# Designing an antibody against a Cro/CI family regulator

An arginine on one of the target's helices lies where the antibody's heavy and light chains meet, touched by hydrophobic side chains, a backbone hydrogen bond and a salt bridge. The target is a Cro/CI family transcriptional regulator from Enterobacterales, and the binder is an antibody Fv.

Target sequence: MKKFSLAEFVREHGQPKTAEIFGIKQSAISKALRLNRNITIIQQADGTYEGEEVRSFPHRSKSTEGHA

Starting binder: VH: QVQLQESGPGLVKPSETLSLTCAVSGYSISGDAVWGWIRQPPGKGLEWIGSIGSSGSTNYNPSLKSRVTISVDTSKNQFSLKLSSVTAADTAVYYCAGLIDDGSSFNNWGQGTLVTVSS VL: QSVLTQPPSVSAAPGQKVTISCSGSSSNLGDNDVSWYQQLPGTAPKRLIYDSNKRPSGIPDRFSGSKSGTSATLGITGLQTGDEADYYCGTFTLDDGDVFGGGTKLEIK

Co-folded model of the target and the binder:
């Protein structure tokens, strides 16, 4: 129902609380923020939170000639 | 053993572009890491310039953002810094650094290279 | 811009204990973990403490960290002459990225 970017969510709750909500280390939150990962947090009807991430397609390639 | 090594000119003229490269060995730059540039004017404290991930996503110090470009070259396992329109205030030791573990701070640092901005 | 405030210097004799403070705001230290770095004369910074109170492998347990509210503390016990260095706190913030304190020079008498 209600959606937040990761940055918006962290601005409201802080990094430690955000990490607690998702059961992960705070360092994972800070790293995601530093890397500008495209994460959206969705507040569910029951008040719980879910996260989803959009990643680029295609992935970056090591070769200009090849496929993965 | 992860090692980071800065390289580039030690002297840059005012108004020109400072350009540095950090070579990374013992770790793939394409890994899940944050690569950063930090500088330290002589006798002063540390100042973060910016960071880049392997995907090319960047984050810059707001006070420097208009003059900074950080890039990554995965084929050479290197990342680099360009700082445009330099003045004497940009004279500093420049460090490259990596956040390559599961902590929230830079855990690998280069030895630093002094860049002097002078006519 | 966020500023992390550290005392400019502290001093003590070998074998003694010191603490180095780092004061910030709700938006930097209140919201985020702190790290501490040691910079020996003429060398690059080295990470001493991360995630506010954790020691990397190879850092002796006489170095410790804590954070409460908007303040953080680095503790060093059993001081040795090799501990004479500059010490910086640092944290990652949403609006300003990585920020560092001004540094504290530890002098061993």
């Amino acid at each position: 129902m209600k959606k937040f970017s990761l940055a918006e969510f962290v601005r409201e709750h802080g990094q430690p609380k955000t990490a607690e909500i998702f059961g992960i280390k705070q360092s994972a939150i800070s790293k995601a923020l530093r890397l500008n990962r495209n994460i959206t947090i969705i507040q569910q009807a029951d008040g719980t939170y879910e996260g989803e991430e959009v990643r680029s397609f295609p992935h970056r390639s090591k070769s200009t000639e090849g496929h993965a | 053993q992860v090692q980071l090594q800065e390289s580039g000119p030690g002297l840059v003229k005012p108004s020109e572009t400072l350009s540095l490269t950090c070579a990374v060995s013992g770790y793939s730059i394409s890994g899940d890491a944050v690569w950063g540039w930090i500088r330290q004017p002589p006798g002063k404290g540390l100042e973060w310039i910016g960071s880049i991930g392997s995907s090319g996503s960047t984050n810059y110090n707001p006070s420097l953002k208009s003059r900074v470009t950080i890039s990554v070259d995965t084929s050479k396992n290197q990342f680099s810094l360009k700082l445009s329109s330099v003045t004497a205030a940009d004279t500093a030791v420049y460090y490259c650094a990596g956040l390559i573990d599961d902590g929230s701070s830079f855990n690998n640092w280069g030895q630093g290279t002094l860049v002097t901005v002078s006519s | 811009q966020s500023v992390l405030t550290q005392p400019p210097s502290v001093s003590a004799a070998p074998g003694q204990k010191v603490t180095i403070s780092c004061s910030g705001s709700s938006s930097n230290l209140g919201d985020n973990d702190v790290s501490w770095y040691q910079q020996l004369p003429g060398t690059a910074p080295k990470r001493l403490i991360y995630d506010s109170n954790k020691r990397p492998s190879g850092i002796p347990d006489r170095f410790s960290g804590s954070k409460s509210g908007t303040s953080a503390t680095l503790g060093i016990t059993g001081l040795q002459t090799g501990d004479e260095a500059d010490y910086y706190c640092g944290t990652f913030t949403l609006d300003d990225g990585d920020v560092f304190g001004g540094g504290t020079k530890l002098e061993i008498k």

None of these binders has been made or tested, so all structures and binding effects are predictions. Numbering is sequential along each chain, with no antibody scheme applied. Each variant is compared with the parent sequence, meaning the best design so far.

## 1. Light-chain position 92

What does F to S at position 92, in CDR-L3, do?

Prediction: The variant comes out behind. F92 rests against target S30, L33 and R34, whereas serine offers only a hydrogen bond to R34. That bond probably cannot replace the ring's broad nonpolar surface.

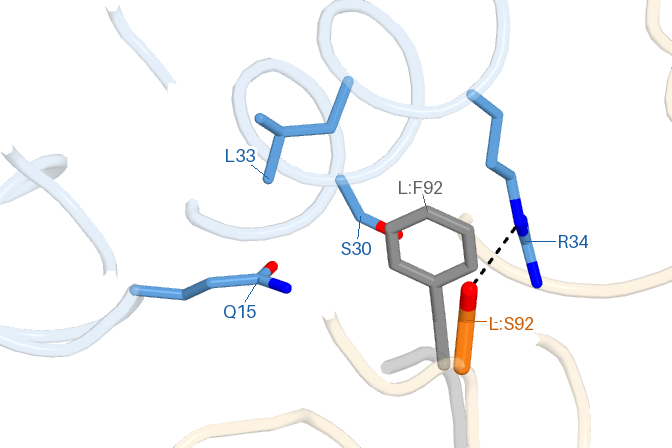
Light-chain F to S at position 92, with the old side chain gray, the new one orange, and target Q15, S30, L33 and R34 blue. Each close-up shows one of several predicted models, with close polar atoms joined by dashes; the text follows the consensus of the predictions, so the two can differ.

## 2. Light-chain position 51

How does D to L at position 51, in CDR-L2, fare?

Prediction: It falls behind the parent sequence. Aspartate grazes target S27, and leucine merely grazes Q26. The cost may lie elsewhere: heavy-chain S57 loses its hydrogen bond to target N36, and some packing against target S27 and S30 disappears.

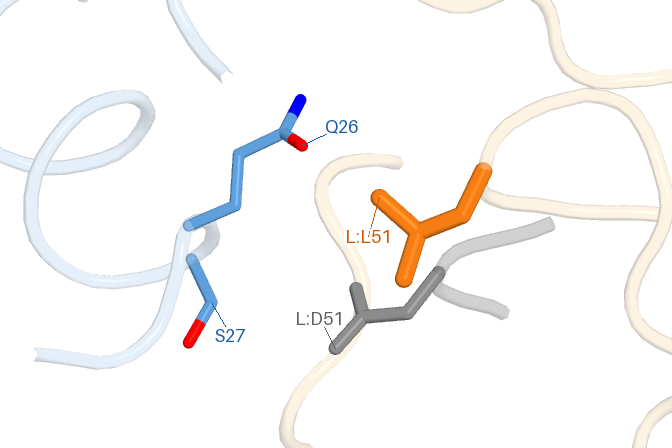
Light-chain D to L at position 51, near target Q26 and S27.

## 3. Heavy-chain position 58

What follows from T to V at position 58, in CDR-H2?

Prediction: The result is about level, and threonine stays. Both residues hydrogen-bond to target N36 through their backbone. In a shifted pose, valine also lies against target G66, H67 and A68 and pairs with the H67 backbone. These residues end the target chain and may be too mobile to offer much.

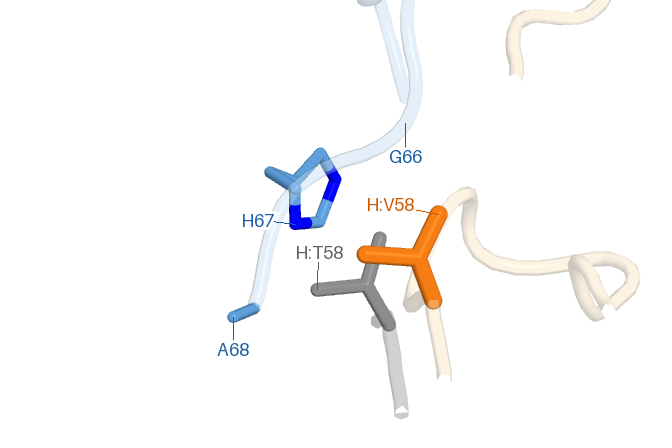
Heavy-chain T to V at position 58, with target G66, H67 and A68.

## 4. Heavy-chain position 30

Where does S to F at position 30, in CDR-H1, leave the design?

Prediction: Roughly where it was, so serine remains. Serine skims target R60 and K62, and phenylalanine skims H59 and S61. The larger side chain apparently finds nowhere to settle.

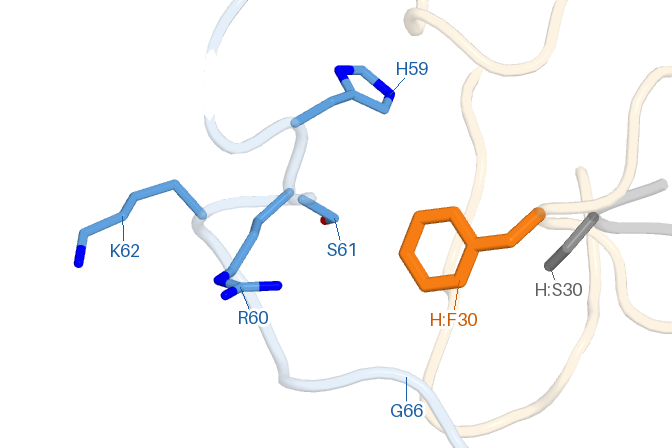
Heavy-chain S to F at position 30, near target H59, R60, S61 and K62.

## 5. Light-chain position 33

What happens with D to L at position 33, in CDR-L1?

Prediction: This variant comes out ahead and becomes the parent sequence. Aspartate touches target Q26 and bonds to it through the backbone, while leucine covers both Q26 and S27. The pose shifts, and light-chain D31 now meets target P16 and takes over the backbone bond to Q26, although contacts with target N36 and S30 are lost. Even polar residues have carbon surfaces, which may suit an uncharged neighbour that is easier to bury.

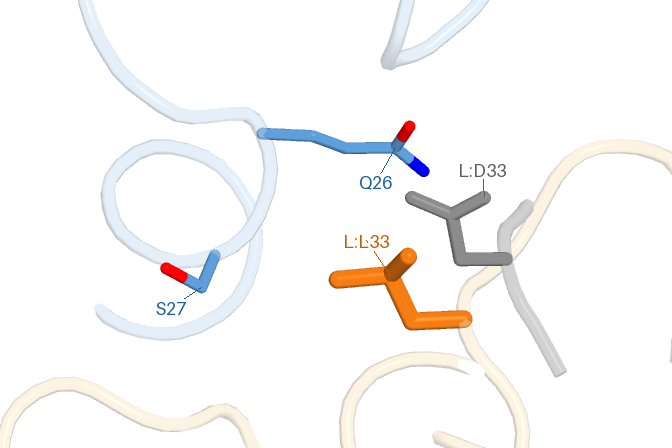
Light-chain D to L at position 33, beside target Q26 and S27.

## 6. Light-chain position 94

What is the effect of L to G at position 94, in CDR-L3?

Prediction: Glycine puts the design behind. Leucine nestles among target A7, V10, R11 and L33, a largely nonpolar helical patch. Glycine makes no lasting contact and presumably leaves that patch uncovered.

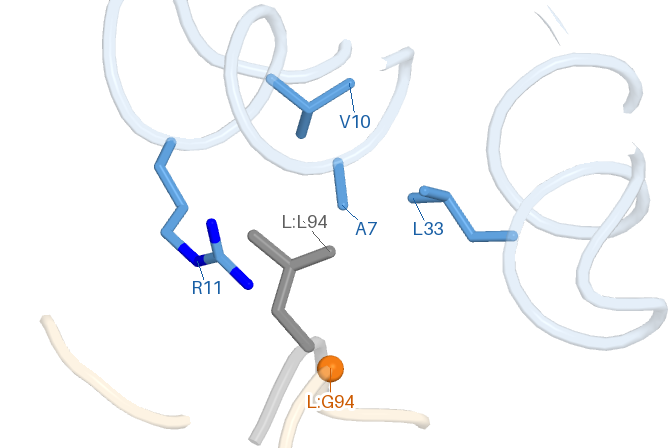
Light-chain L to G at position 94, with target A7, V10, R11 and L33.

## 7. Heavy-chain position 28

How does S to G at position 28, in CDR-H1, compare?

Prediction: The designs are about even, and the change is not kept. Neither residue stays in touch with the target, so there is probably little to gain or lose.

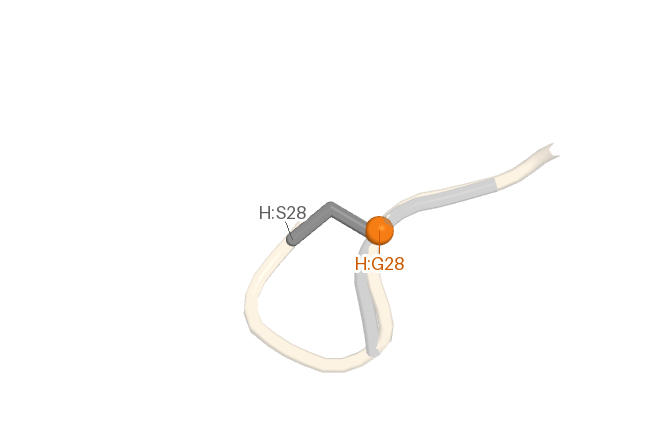
Heavy-chain S to G at position 28, with the old binder laid onto the new pose and no target residue near enough to draw.

## 8. Light-chain position 33

What does L to E at position 33 do?

Prediction: Glutamate comes out behind, so leucine stays. It touches and hydrogen-bonds to target Q26 but gives up leucine's contact with S27. Light-chain D31 also leaves target P16 and Q26 for its earlier backbone bond to Q15, and new heavy-chain contacts with the target's tail do not compensate. Both acids trail leucine, suggesting that a nonpolar side chain fits better here.

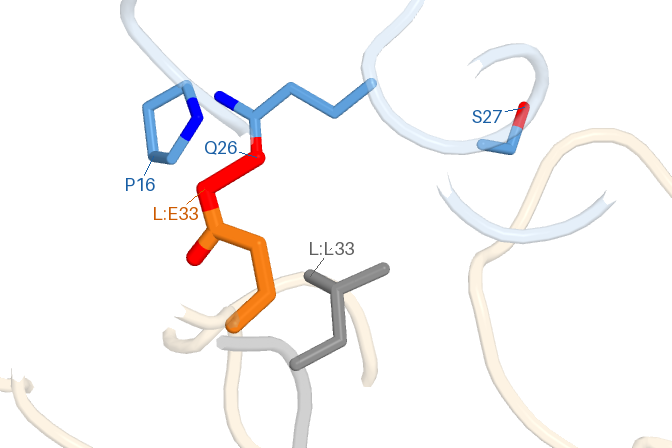
Light-chain L to E at position 33, near target P16, Q26 and S27.

## 9. Light-chain position 94

How does L to I at position 94 fare?

Prediction: The parent sequence stays ahead. Isoleucine reaches the same target residues, A7, V10, R11 and L33, so the contacts do not explain the result. Branching closer to the backbone may fit less comfortably.

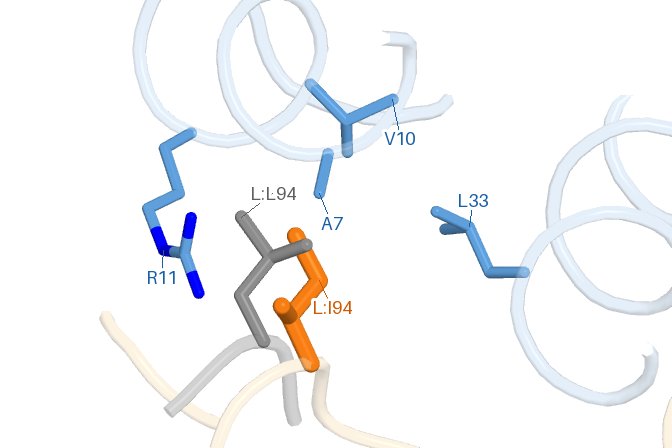
Light-chain L to I at position 94, with target A7, V10, R11 and L33.

## 10. Light-chain position 94

What follows from L to H at position 94?

Prediction: The variant lands behind. Histidine retains target A7 and L33 but loses V10 and R11, and light-chain D31 slips off target P16. A flat, polar ring seems a poorer match for this patch than leucine.

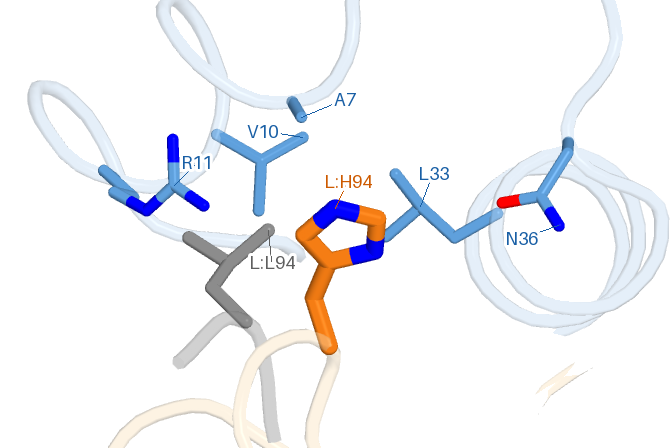
Light-chain L to H at position 94, with target A7, V10, R11, L33 and N36.

## 11. Light-chain position 98

What is the effect of D to E at position 98, in CDR-L3?

Prediction: Glutamate moves the design ahead and joins the parent sequence. Either acid forms a salt bridge with target R34, but heavy-chain S57 now regains its hydrogen bond to target N36. The longer side chain may reach the arginine while letting the heavy chain sit more favorably.

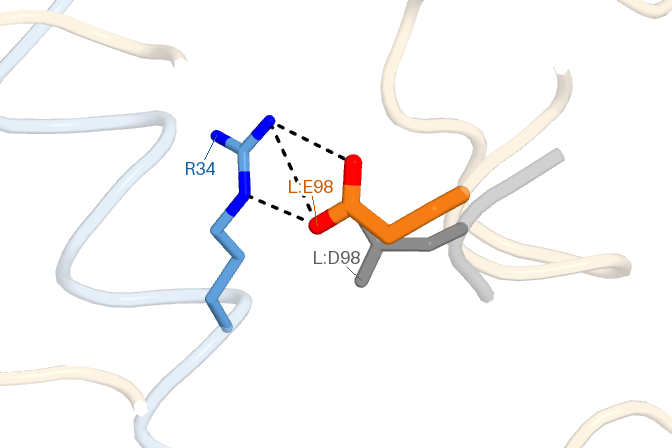
Light-chain D to E at position 98, beside target R34.

## 12. Heavy-chain position 33

What happens with A to V at position 33, in CDR-H1?

Prediction: It is close to a tie, and alanine stays. Both residues only brush target K31 and L35. Neighbouring heavy-chain D32 loses its salt bridge to target K31, at little apparent cost.

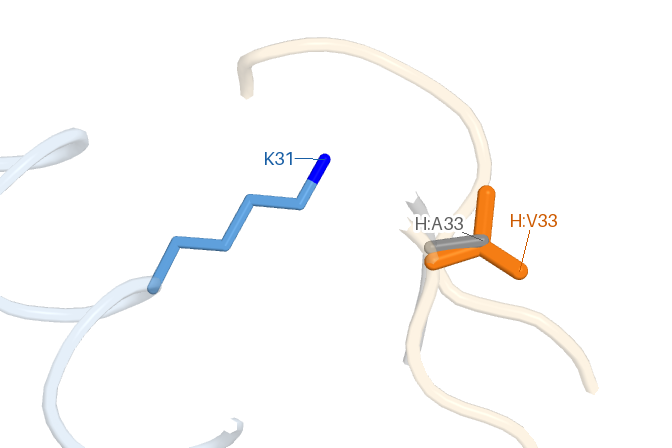
Heavy-chain A to V at position 33, near target K31.

## 13. Heavy-chain position 55

How does S to D at position 55, in CDR-H2, compare?

Prediction: It comes out far behind. Serine sits lightly by target L35 and R60, whereas aspartate presses against H59 and the pose shifts. Despite some new packing elsewhere, heavy-chain D32 and S57 lose hydrogen bonds to target K31 and N36, and heavy-chain V34 parts from target R34. This disturbance at the centre of the site is a likely cause.

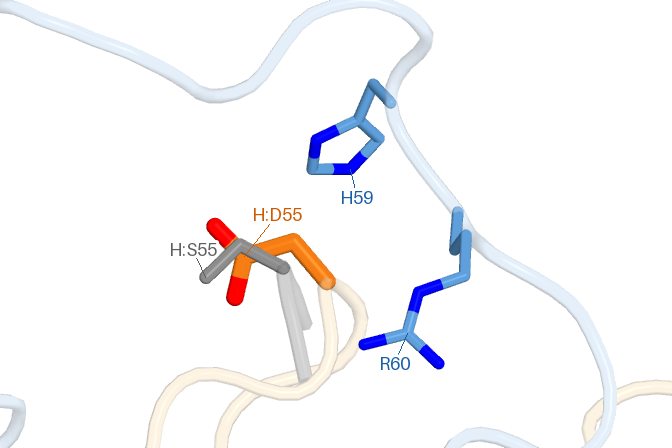
Heavy-chain S to D at position 55, near target H59 and R60, with the old binder laid onto the new pose.

## 14. Light-chain position 92

Where does F to T at position 92 leave the design?

Prediction: Far behind the parent sequence. Phenylalanine covers target L33 and R34, while threonine touches and hydrogen-bonds to R34 but misses L33. As with serine, a small hydroxyl-bearing residue appears unable to stand in for the ring.

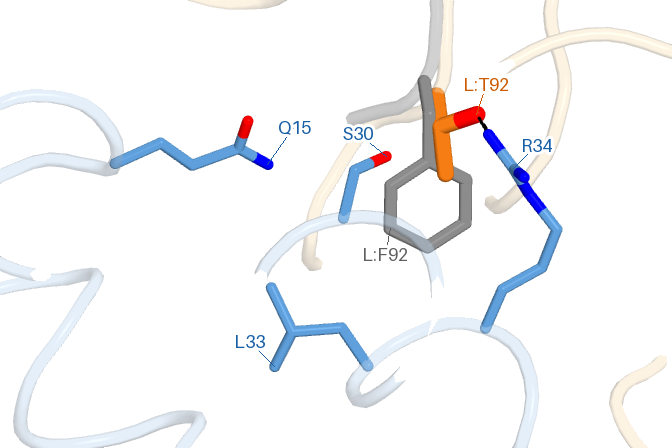
Light-chain F to T at position 92, with target Q15, S30, L33 and R34.

## 15. Light-chain position 31

What does D to Q at position 31, in CDR-L1, do?

Prediction: The change sets the design behind. Aspartate leans on target P16, with a backbone hydrogen bond to Q26. Glutamine only brushes that region, and light-chain L94 loses target V10. The shorter acid may help hold the loop in place.

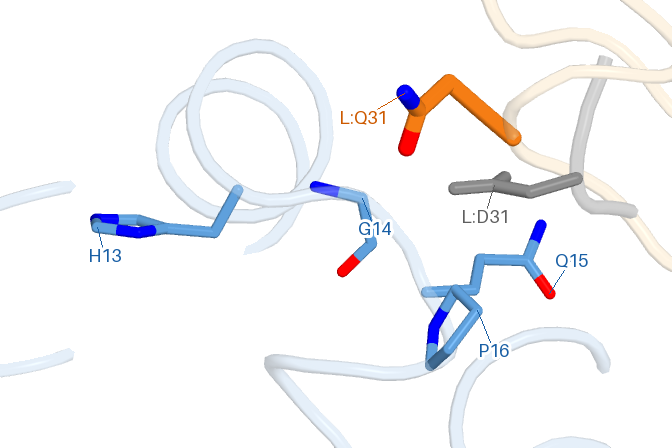
Light-chain D to Q at position 31, near target H13, G14, Q15 and P16.

## 16. Heavy-chain position 104

How does S to L at position 104, in CDR-H3, fare?

Prediction: Leucine comes out behind. It keeps serine's backbone bond to target R34 and adds packing against Q26, S27 and S30. However, the pose shifts, and heavy-chain S57, T58 and N59 lose their hydrogen bonds to target N36. The extra bulk probably costs more there than it gains locally.

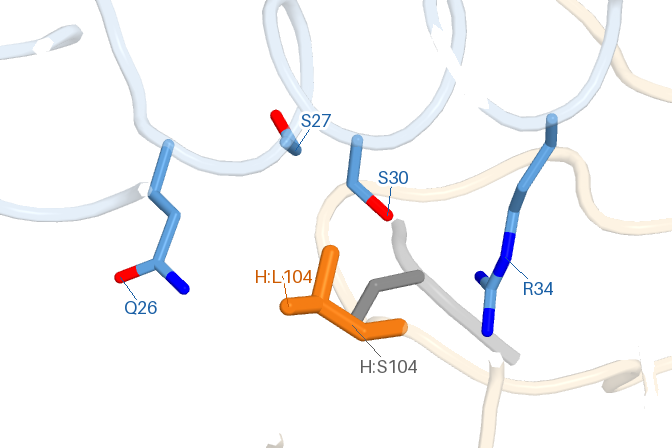
Heavy-chain S to L at position 104, with target Q26, S27, S30 and R34.

## The resulting design

The best design carries two light-chain changes, D to L at position 33 and D to E at position 98. It comes out far ahead of the start in the prediction, with moderate confidence in the modelled interface.

Final binder: VH: QVQLQESGPGLVKPSETLSLTCAVSGYSISGDAVWGWIRQPPGKGLEWIGSIGSSGSTNYNPSLKSRVTISVDTSKNQFSLKLSSVTAADTAVYYCAGLIDDGSSFNNWGQGTLVTVSS VL: QSVLTQPPSVSAAPGQKVTISCSGSSSNLGDNLVSWYQQLPGTAPKRLIYDSNKRPSGIPDRFSGSKSGTSATLGITGLQTGDEADYYCGTFTLDDGEVFGGGTKLEIK

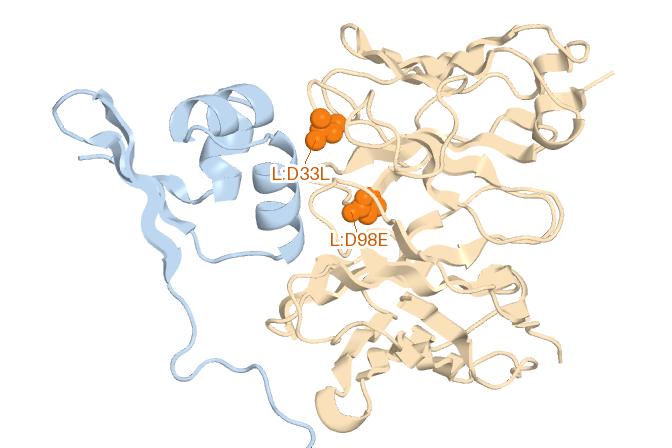
The final complex, with the target pale blue, the binder pale orange and the side chains that differ from the start as orange spheres.

## What this target wants

Around target R34, the predictions favor an aromatic ring at light-chain position 92 and glutamate over aspartate at 98. They favor leucine at light-chain 94 for the patch of target A7, V10, R11 and L33, and at light-chain 33 against target Q26 and S27. Beside target P16, light-chain 31 does better as aspartate than as glutamine.

The modelled interface also rests on heavy-chain S57, T58 and N59 bonding to target N36, and heavy-chain V34 and L99 flanking target R34. Heavy-chain D32 pairs with target K31, and light-chain D95 with target R11. Most of these positions are not varied, so their preferences remain open.

The predictions disfavor small polar residues at light-chain 92, acids at light-chain 33, and even isoleucine at light-chain 94. They also disfavor aspartate at heavy-chain 55 and leucine at heavy-chain 104, where added contact comes with a shifted pose and lost hydrogen bonds.